An antibody Fv against a Trametes cubensis lectin

The target, a lectin from Trametes cubensis or possibly one domain of it: MSGRFVVVNNSSAPVYAFVSKYSYAQGSDAWYSIPAGAADVWARDNWELIAFTIGDDNRAGVYVKVNKTVIYNSISDLVIVN

The starting antibody: VH: EVQLVQSGAEVKKPGASVKVSCKASGYTRTDSFFYWVRQAPGQGLEWIGEIDHGEGKTNFNEKFKSRATLTVDTSTSTAYLELSSLRSEDTAVYYCARRAQRDYWGQGTLVTVSS VL: DIQMTQSPSSLSASVGDRVTITCKASQNINILLAWFQQKPGKAPKGLIRSRNILESGVPSRFSGSGSGTDFTLTISSLQPEDFATYYCQQDYNYPLTFGQGTKVEIK

Structure prediction before any mutation:
């Protein structure tokens, strides 16, 4: 059975998202731009670090169990849902 | 520009197998998914299953699990659905799709199962 | 399995009308609902992801709302190109399931 994360940019500006690949050796752990109002999906097998940046010191992150959706509202407002 | 191009229409007899291909071009991360949906004539959409591009792990609708095989050739970015023990009720258009920052769909492959 | 039930099964409306389609999940799916548009002979097209996130290139007259079990797709001013069948889909739990579809006809 494969696992995943969904990352949703629920803000009015682009955000860069990073999903670590500790559980998924063939994954990508690069920064990806997610346009305002867009989402993306990563295949992963277990807990991963998910980080966000809009530049400089404006960064945030969460350690998240696989098969969750992480909603980015702002650097100070990340919401984890199933 | 991401495109999904599927193999051509197939006509099969009951009991046979069919293998549908789905070639992705454009941007494709290996830690993403291909998924398959079918639509019988005049009917709605039915999710068959999905396969992760990188490790080839699958999630299936239990209805299809015993007869369906999903594979990916990472070197060609091509996903395959094989459905065995075909019945007349398997007559449908079979779609592949990818979920990324938007949904991308193939053009569909009509599989007709008739004696 | 999570059942998705759409209302209505079909509707007729005039250009410029506000159209509302509902989708009900048999259990709580949080916000993990997508909407698709399908025209005859064509593949489905993604409209909305995560209940209210418009896919790129989708006109702003389309919007989605809801959470939990009750969801709505709204077309604020129906256009001739919106003649299609609309499907909701839950992405909360396996197997992923679709609603039965709502056919929108232009009067």
């Amino acid at each position: 059975m494969s696992g995943r994360f969904v990352v949703v940019n629920n803000s009015s500006a682009p955000v860069y998202a990073f999903v670590s690949k500790y559980s998924y050796a063939q994954g990508s752990d690069a920064w990806y731009s997610i346009p305002a109002g867009a989402a993306d999906v990563w295949a992963r097998d277990n807990w991963e670090l998910i980080a966000f940046t809009i530049g400089d010191d404006n960064r945030a992150g969460v350690y998240v169990k696989v098969n969750k959706t992480v909603i980015y509202n702002s650097i100070s407002d990340l919401v984890i849902v199933n | 520009e991401v495109q999904l191009v599927q193999s051509g229409a197939e006509v099969k007899k009951p009991g046979a197998s069919v293998k549908v291909s789905c070639k992705a071009s454009g941007y494709t991360r290996t830690d993403s998914f291909f998924y398959w949906v079918r639509q019988a004539p005049g009917q709605g959409l039915e999710w068959i299953g999905e396969i992760d591009h990188g490790e080839g792990k699958t999630n299936f609708n239990e209805k299809f699990k015993s007869r369906a095989t999903l594979t990916v050739d990472t070197s060609t970015s091509t996903a395959y659905l094989e459905l065995s023990s075909l019945r007349s009720e398997d007559t449908a258009v079979y779609y592949c799709a990818r979920r990324a920052q938007r949904d991308y769909w193939g053009q569909g492959t009509l599989v007709t199962v008739s004696s | 399995d999570i059942q998705m039930t759409q209302s209505p099964s079909s509707l007729s409306a005039s250009v410029g009308d506000r159209v509302t389609i509902t989708c009900k999940a048999s259990q709580n799916i949080n916000i993990l609902l997508a909407w698709f548009q399908q025209k005859p002979g064509k593949a489905p097209k993604g409209l909305i992801r995560s209940r209210n996130i418009l896919e790129s290139g989708v006109p702003s007259r389309f919007s989605g709302s809801g959470s939990g079990t009750d969801f709505t797709l709204t077309i604020s001013s129906l256009q001739p190109e919106d003649f299609a069948t609309y499907y909701c889909q839950q992405d909360y739990n396996y197997p992923l399931t679709f609603g039965q579809g709502t056919k929108v006809e232009i009067k």

The site spans several strands and loops of the target. The heavy chain faces target S2, the Y24 to S28 loop and the stretch from D40 to D45, while the light chain reaches target R4, G37, A39, T69, I71 and N82. Numbering runs sequentially along each chain. All structures and outcomes here come from computer prediction, with nothing measured at the bench. Each step alters the reference, meaning the best design so far, and is compared with it.

Step 1 makes heavy-chain D to L at position 31 and Q to L at position 101, plus light-chain L to E at position 32 and D to T at position 91. Heavy-chain D31 forms a salt bridge with target R44, and Q101 hydrogen-bonds to the target S33 backbone. Light-chain L32 rests against target T69, and D91 pairs with target R4. The variant is predicted to bind far worse, and cannot be placed reliably on the target. Losing both salt bridges is a plausible cause, though no substitution is isolated.

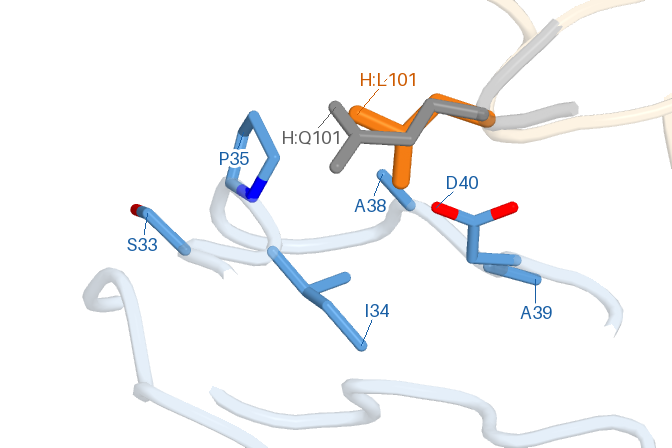
Heavy-chain Q to L at position 101 near target S33, A39 and D40, with the old side chain gray, the new one orange and target residues blue. Only one of the repeated predictions is pictured each time, with dashes for its possible hydrogen bonds; only those that persist from model to model count as bonds in the text.

Step 2 makes heavy-chain F to R at position 33, plus light-chain N to G at position 30, I to R at position 31 and Y to N at position 94. Heavy-chain F33 lies against target S2, R4, V41 and A43. Light-chain I31 meets target I71, while N30 and Y94 graze target V81 and R4. This variant is expected to bind much less avidly, and no dependable complex emerges. Arginines may suit these partly nonpolar patches poorly, especially beside positive target R4.

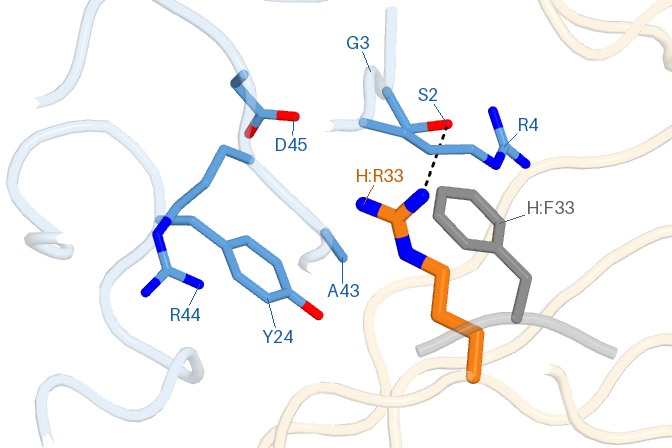
Heavy-chain F to R at position 33 near target S2, R4 and A43.

Step 3 makes heavy-chain K to D at position 57, replacing a salt-bridge partner of target D45, and light-chain R to S at position 49, replacing a hydrogen-bond partner of the target A39 backbone. The takeaway is that predicted binding holds steady, so the reference stays. The aspartate sits near the equally negative target D45, and the serine bonds to the target G37 backbone. Neither original bond seems essential.

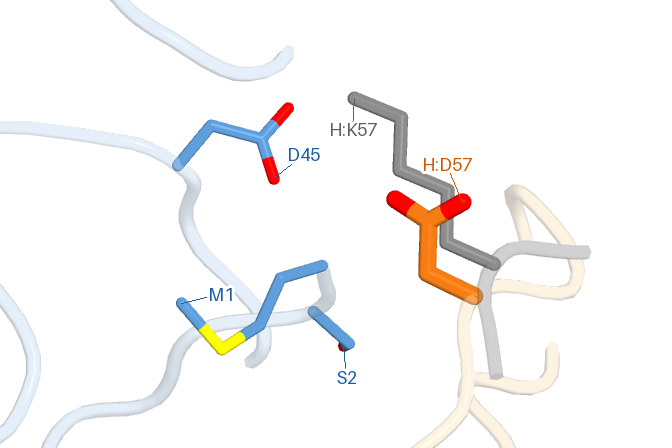
Heavy-chain K to D at position 57 near target S2 and D45.

Step 4 makes heavy-chain T to N at position 30, D to W at position 52 and R to F at position 102, plus light-chain I to L at position 53. Heavy-chain T30 bonds to the target Q26 backbone, D52 bonds to target S2 and Y24, and R102 has no consistent partner. Light-chain I53 touches target G37. Together the substitutions produce tighter predicted binding, and all four enter the reference. Only the tryptophan gains partners, spreading across target S2, Y24, A43, R44 and D45. Its broad ring is the likeliest contributor, although credit remains shared.

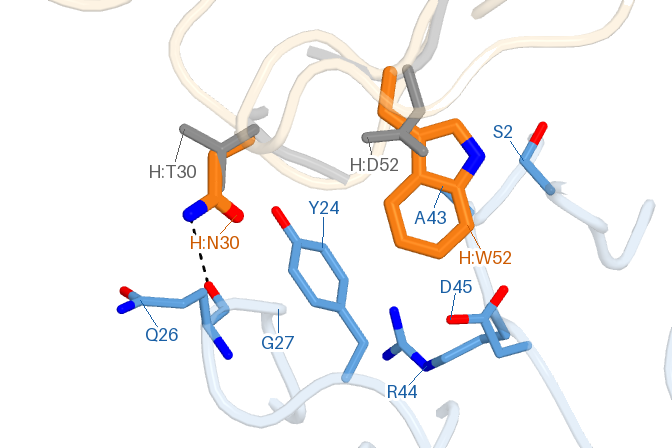
Heavy-chain D to W at position 52 and T to N at position 30 near target Y24, Q26 and R44.

Step 5 makes light-chain Y to D at position 94, where the tyrosine brushes target S2, R4 and N67. The substitution appears detrimental to predicted binding. The aspartate gains a salt bridge with target R4 and touches target M1, but heavy-chain W52 and N59 lose contacts with target S2. Light-chain D91 already pairs with that arginine, so another acid may add too little to offset the disturbance.

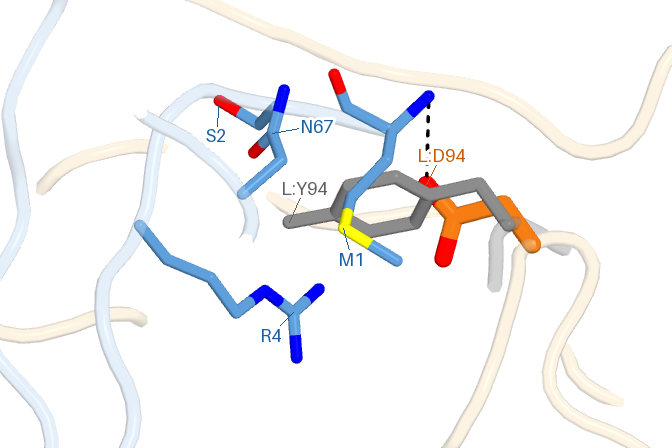
Light-chain Y to D at position 94 near target M1, S2, R4 and N67.

Step 6 makes heavy-chain R to T at position 29. The arginine lies along target S28, Y32 and W42, pairs with target D40 and bonds to the target V41 backbone. The variant is predicted to bind far worse, and its placement becomes uncertain. Threonine is presumably too short to cover the aromatic rings, and it has no charge to offer the aspartate.

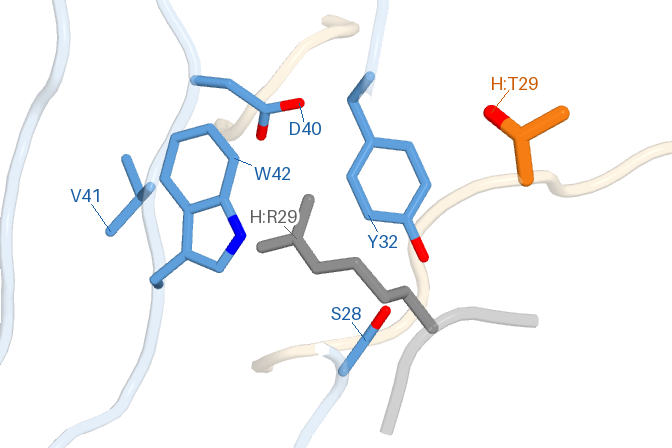
Heavy-chain R to T at position 29 near target Y32, D40 and W42.

Step 7 makes heavy-chain N to T at position 30 and W to D at position 52, the starting residues. N30 bonds to the target Q26 backbone, and W52 covers the patch around target Y24 and R44. This variant is predicted to bind less avidly than the reference. The threonine makes only glancing contact, and the aspartate keeps just target Y24. This suggests the pair matters to the gain in step 4, without separating the two.

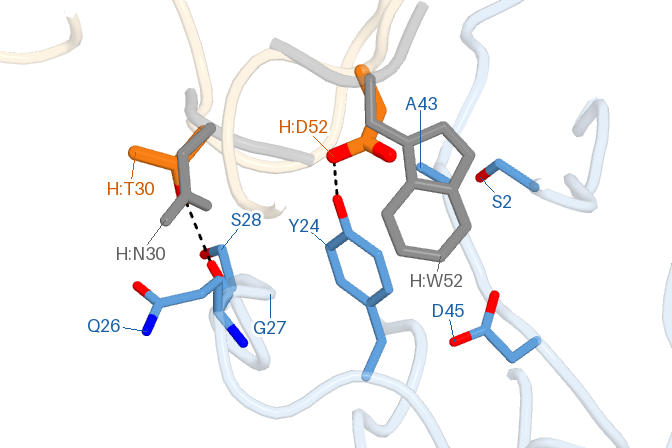
Heavy-chain W to D at position 52 and N to T at position 30 near target Y24, Q26 and A43.

Step 8 makes light-chain N to Y at position 30, which sits against target V81. The takeaway is that predicted binding deteriorates. The tyrosine finds no additional partner, while heavy-chain N30 and N59 lose hydrogen bonds to the target backbone. The added bulk may nudge the whole antibody.

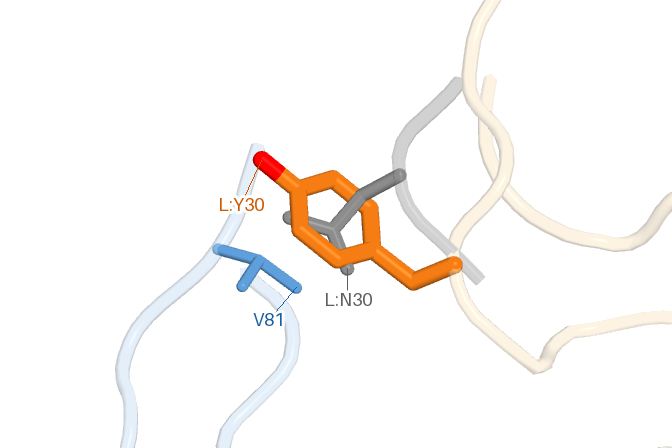
Light-chain N to Y at position 30 beside target V81.

Step 9 makes heavy-chain E to G at position 50, a CDR-H2 residue with no lasting hold on the target. This produces much looser predicted binding, with no trustworthy docking arrangement. Direct contacts do not explain it, though the glutamate may support neighbouring binding loops.

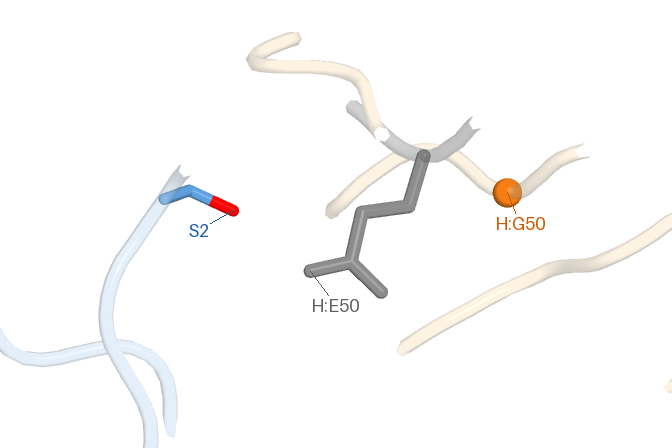
Heavy-chain E to G at position 50 near target S2.

Step 10 makes light-chain L to G at position 53, where the leucine presses against target G37. The substitution appears strongly beneficial to predicted binding and joins the reference. The glycine scarcely reaches target G37, but light-chain I31 now meets target N10, and light-chain Y92 hydrogen-bonds to target N82. Removing the side chain probably lets the light chain settle more snugly.

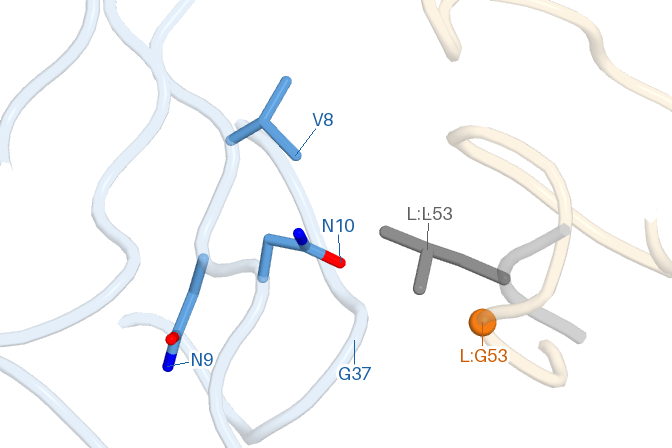
Light-chain L to G at position 53 near target V8, N10 and G37.

Step 11 makes light-chain L to W at position 96, which skims target R4. The variant is predicted to bind about equally, and the reference stays. The ring lies against target R4, but light-chain D91 loses its salt bridge and backbone bond there. Gain and loss may cancel.

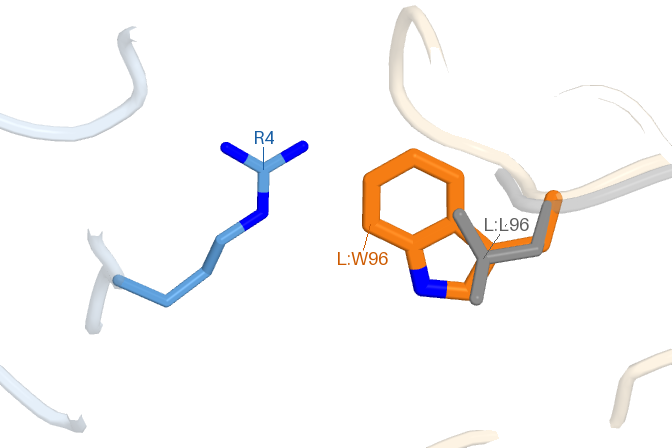
Light-chain L to W at position 96 beside target R4.

Step 12 makes heavy-chain R to E at position 29 and D to F at position 31, plus light-chain S to Y at position 50 and L to F at position 96. Heavy-chain R29 and D31 pair with target D40 and R44, while light-chain S50 touches target V8 and L96 grazes target R4. This variant is expected to bind much less avidly. The antibody shifts, the glutamate finds no stable partner, and heavy-chain F31 makes only faint contact. The tyrosine adds target A39, probably poor compensation for two lost salt bridges.

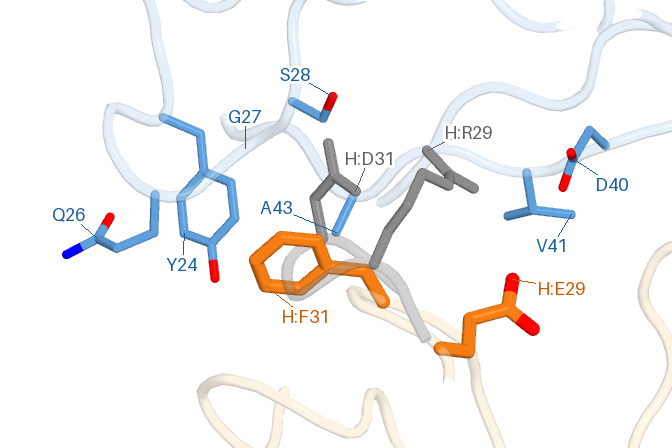
Heavy-chain D to F at position 31 and R to E at position 29 near target S28, D40 and A43.

Step 13 makes light-chain R to F at position 51, which lightly touches target N10. The takeaway is that predicted binding deteriorates sharply. The phenylalanine touches target N10 just as lightly, and heavy-chain R99 now lies near the similarly charged target R4. That may hurt, but the contacts do not explain so large a drop.

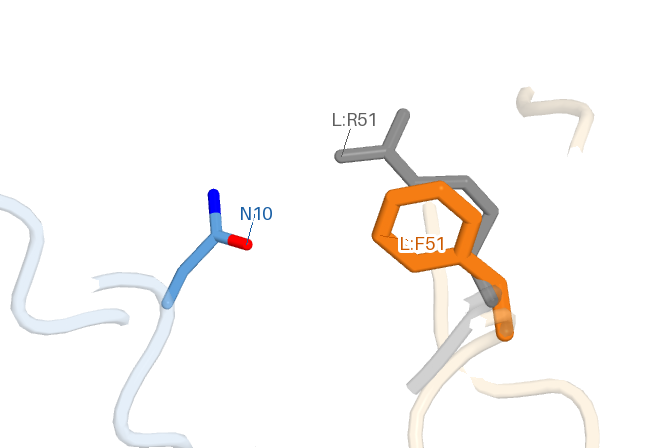
Light-chain R to F at position 51 beside target N10.

Step 14 makes heavy-chain D to L at position 31, A to I at position 100 and Q to N at position 101, plus light-chain N to E at position 93. Heavy-chain D31 holds target S28, A43 and R44, A100 skims target A39 to V41, and Q101 bonds to target S33 and D40. Light-chain N93 brushes target R4 and N82. The combination produces much looser predicted binding and no credible placement. Lost polar bonds and crowding by the isoleucine are both possible causes.

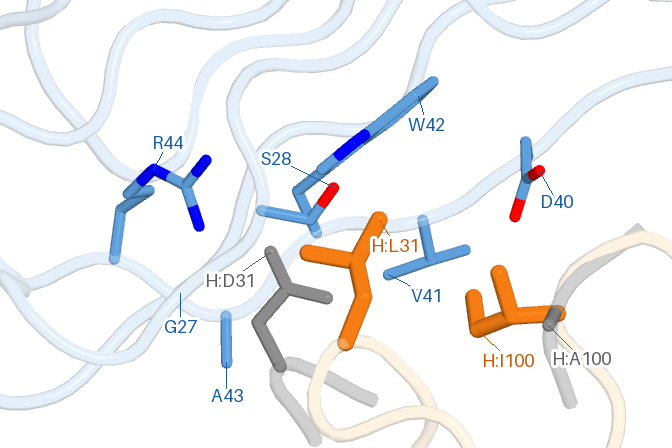
Heavy-chain D to L at position 31 and A to I at position 100 near target S28, V41 and R44.

Step 15 makes four heavy-chain substitutions: Y to W at position 27, D to M at position 31, N to Y at position 59 and A to M at position 100. Y27 grazes target Y32, D31 pairs with target R44, N59 bonds to target S2, and A100 borders target V41. The set appears highly detrimental to predicted binding, leaving the geometry unresolved. Every replacement is bulkier, and methionine cannot form the salt bridge, so either could be responsible.

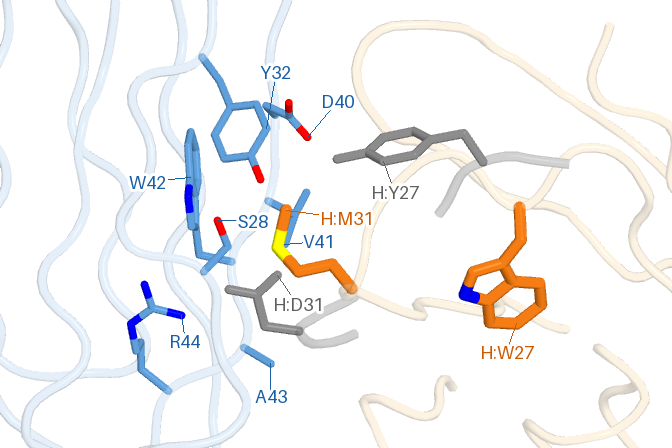
Heavy-chain D to M at position 31 and Y to W at position 27 near target S28, Y32 and R44.

Step 16 makes heavy-chain N to W at position 30 and T to A at position 58. N30 bonds to the target Q26 backbone, and the T58 backbone bonds to target S2. The variant is predicted to bind better and becomes the reference. Both bonds disappear, and the tryptophan only brushes target Y24 and Q26. However, heavy-chain D31 rests against target A43, and heavy-chain Q101 regains a backbone bond with target A39. The benefit may be indirect, and neither substitution is isolated.

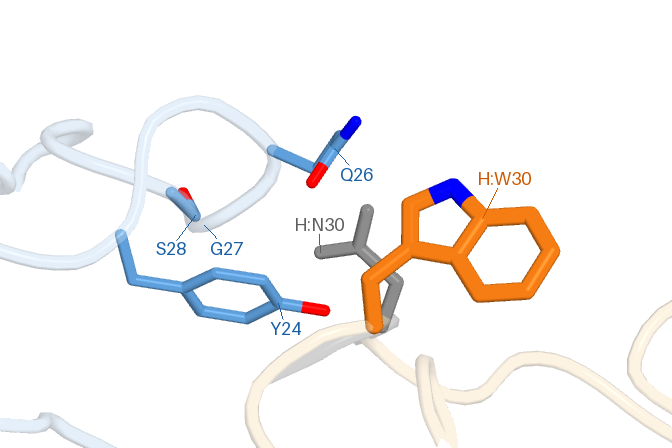
Heavy-chain N to W at position 30 near target Y24, Q26 and S28.

Step 17 makes four heavy-chain substitutions: D to T at position 31, W to V at position 52, E to V at position 55 and N to I at position 59. D31 and W52 both contact target Y24, A43 and R44, E55 meets target Y24 near D45, and N59 skims target S2 and G3. This variant is expected to bind much less avidly, and no convincing complex forms. Losing the salt bridge and the large ring together could account for that.

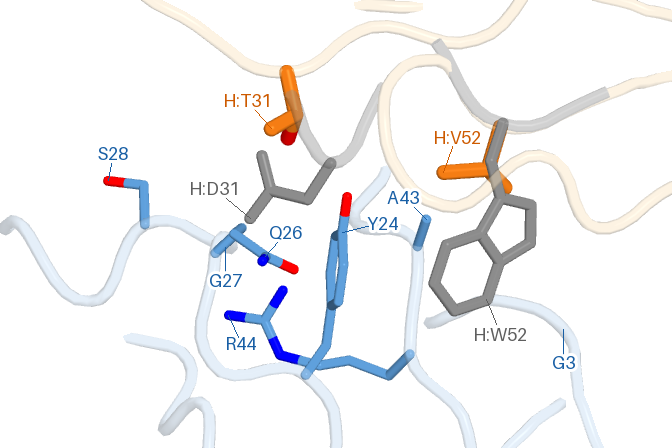
Heavy-chain D to T at position 31 and W to V at position 52 near target Y24, A43 and R44.

The best design overall comes from step 16, with a confidently modelled interface and far better predicted binding than the start. It carries heavy-chain W30, W52, A58 and F102, and light-chain G53.

Its sequence: VH: EVQLVQSGAEVKKPGASVKVSCKASGYTRWDSFFYWVRQAPGQGLEWIGEIWHGEGKANFNEKFKSRATLTVDTSTSTAYLELSSLRSEDTAVYYCARRAQFDYWGQGTLVTVSS VL: DIQMTQSPSSLSASVGDRVTITCKASQNINILLAWFQQKPGKAPKGLIRSRNGLESGVPSRFSGSGSGTDFTLTISSLQPEDFATYYCQQDYNYPLTFGQGTKVEIK

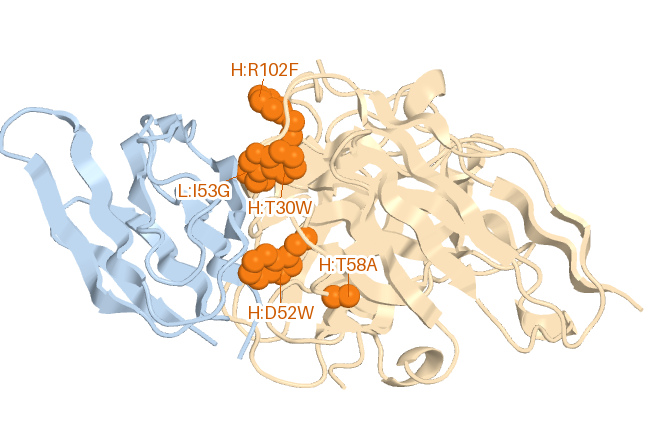
The final complex, with the target pale blue, the binder pale orange and side chains that differ from the start as orange spheres.

On this target, the predictions favor a long, positive side chain at heavy-chain position 29, reaching target Y32, D40 and W42. They also favor aspartate at heavy-chain position 31, facing target S28 and R44, and aromatic rings at heavy-chain positions 33 and 52, around target A43. The evidence for those three comes only from combined substitutions. Heavy-chain Q101 and light-chain D91 supply further polar contacts, although the latter's salt bridge seems replaceable.

The light chain fares best in the predictions with glycine at position 53, opposite target G37. The changes to avoid are tyrosine at light-chain position 30, a second acid beside target R4 at light-chain position 94, and replacement of heavy-chain E50 or light-chain R51, which seem to matter despite having little direct contact with the target.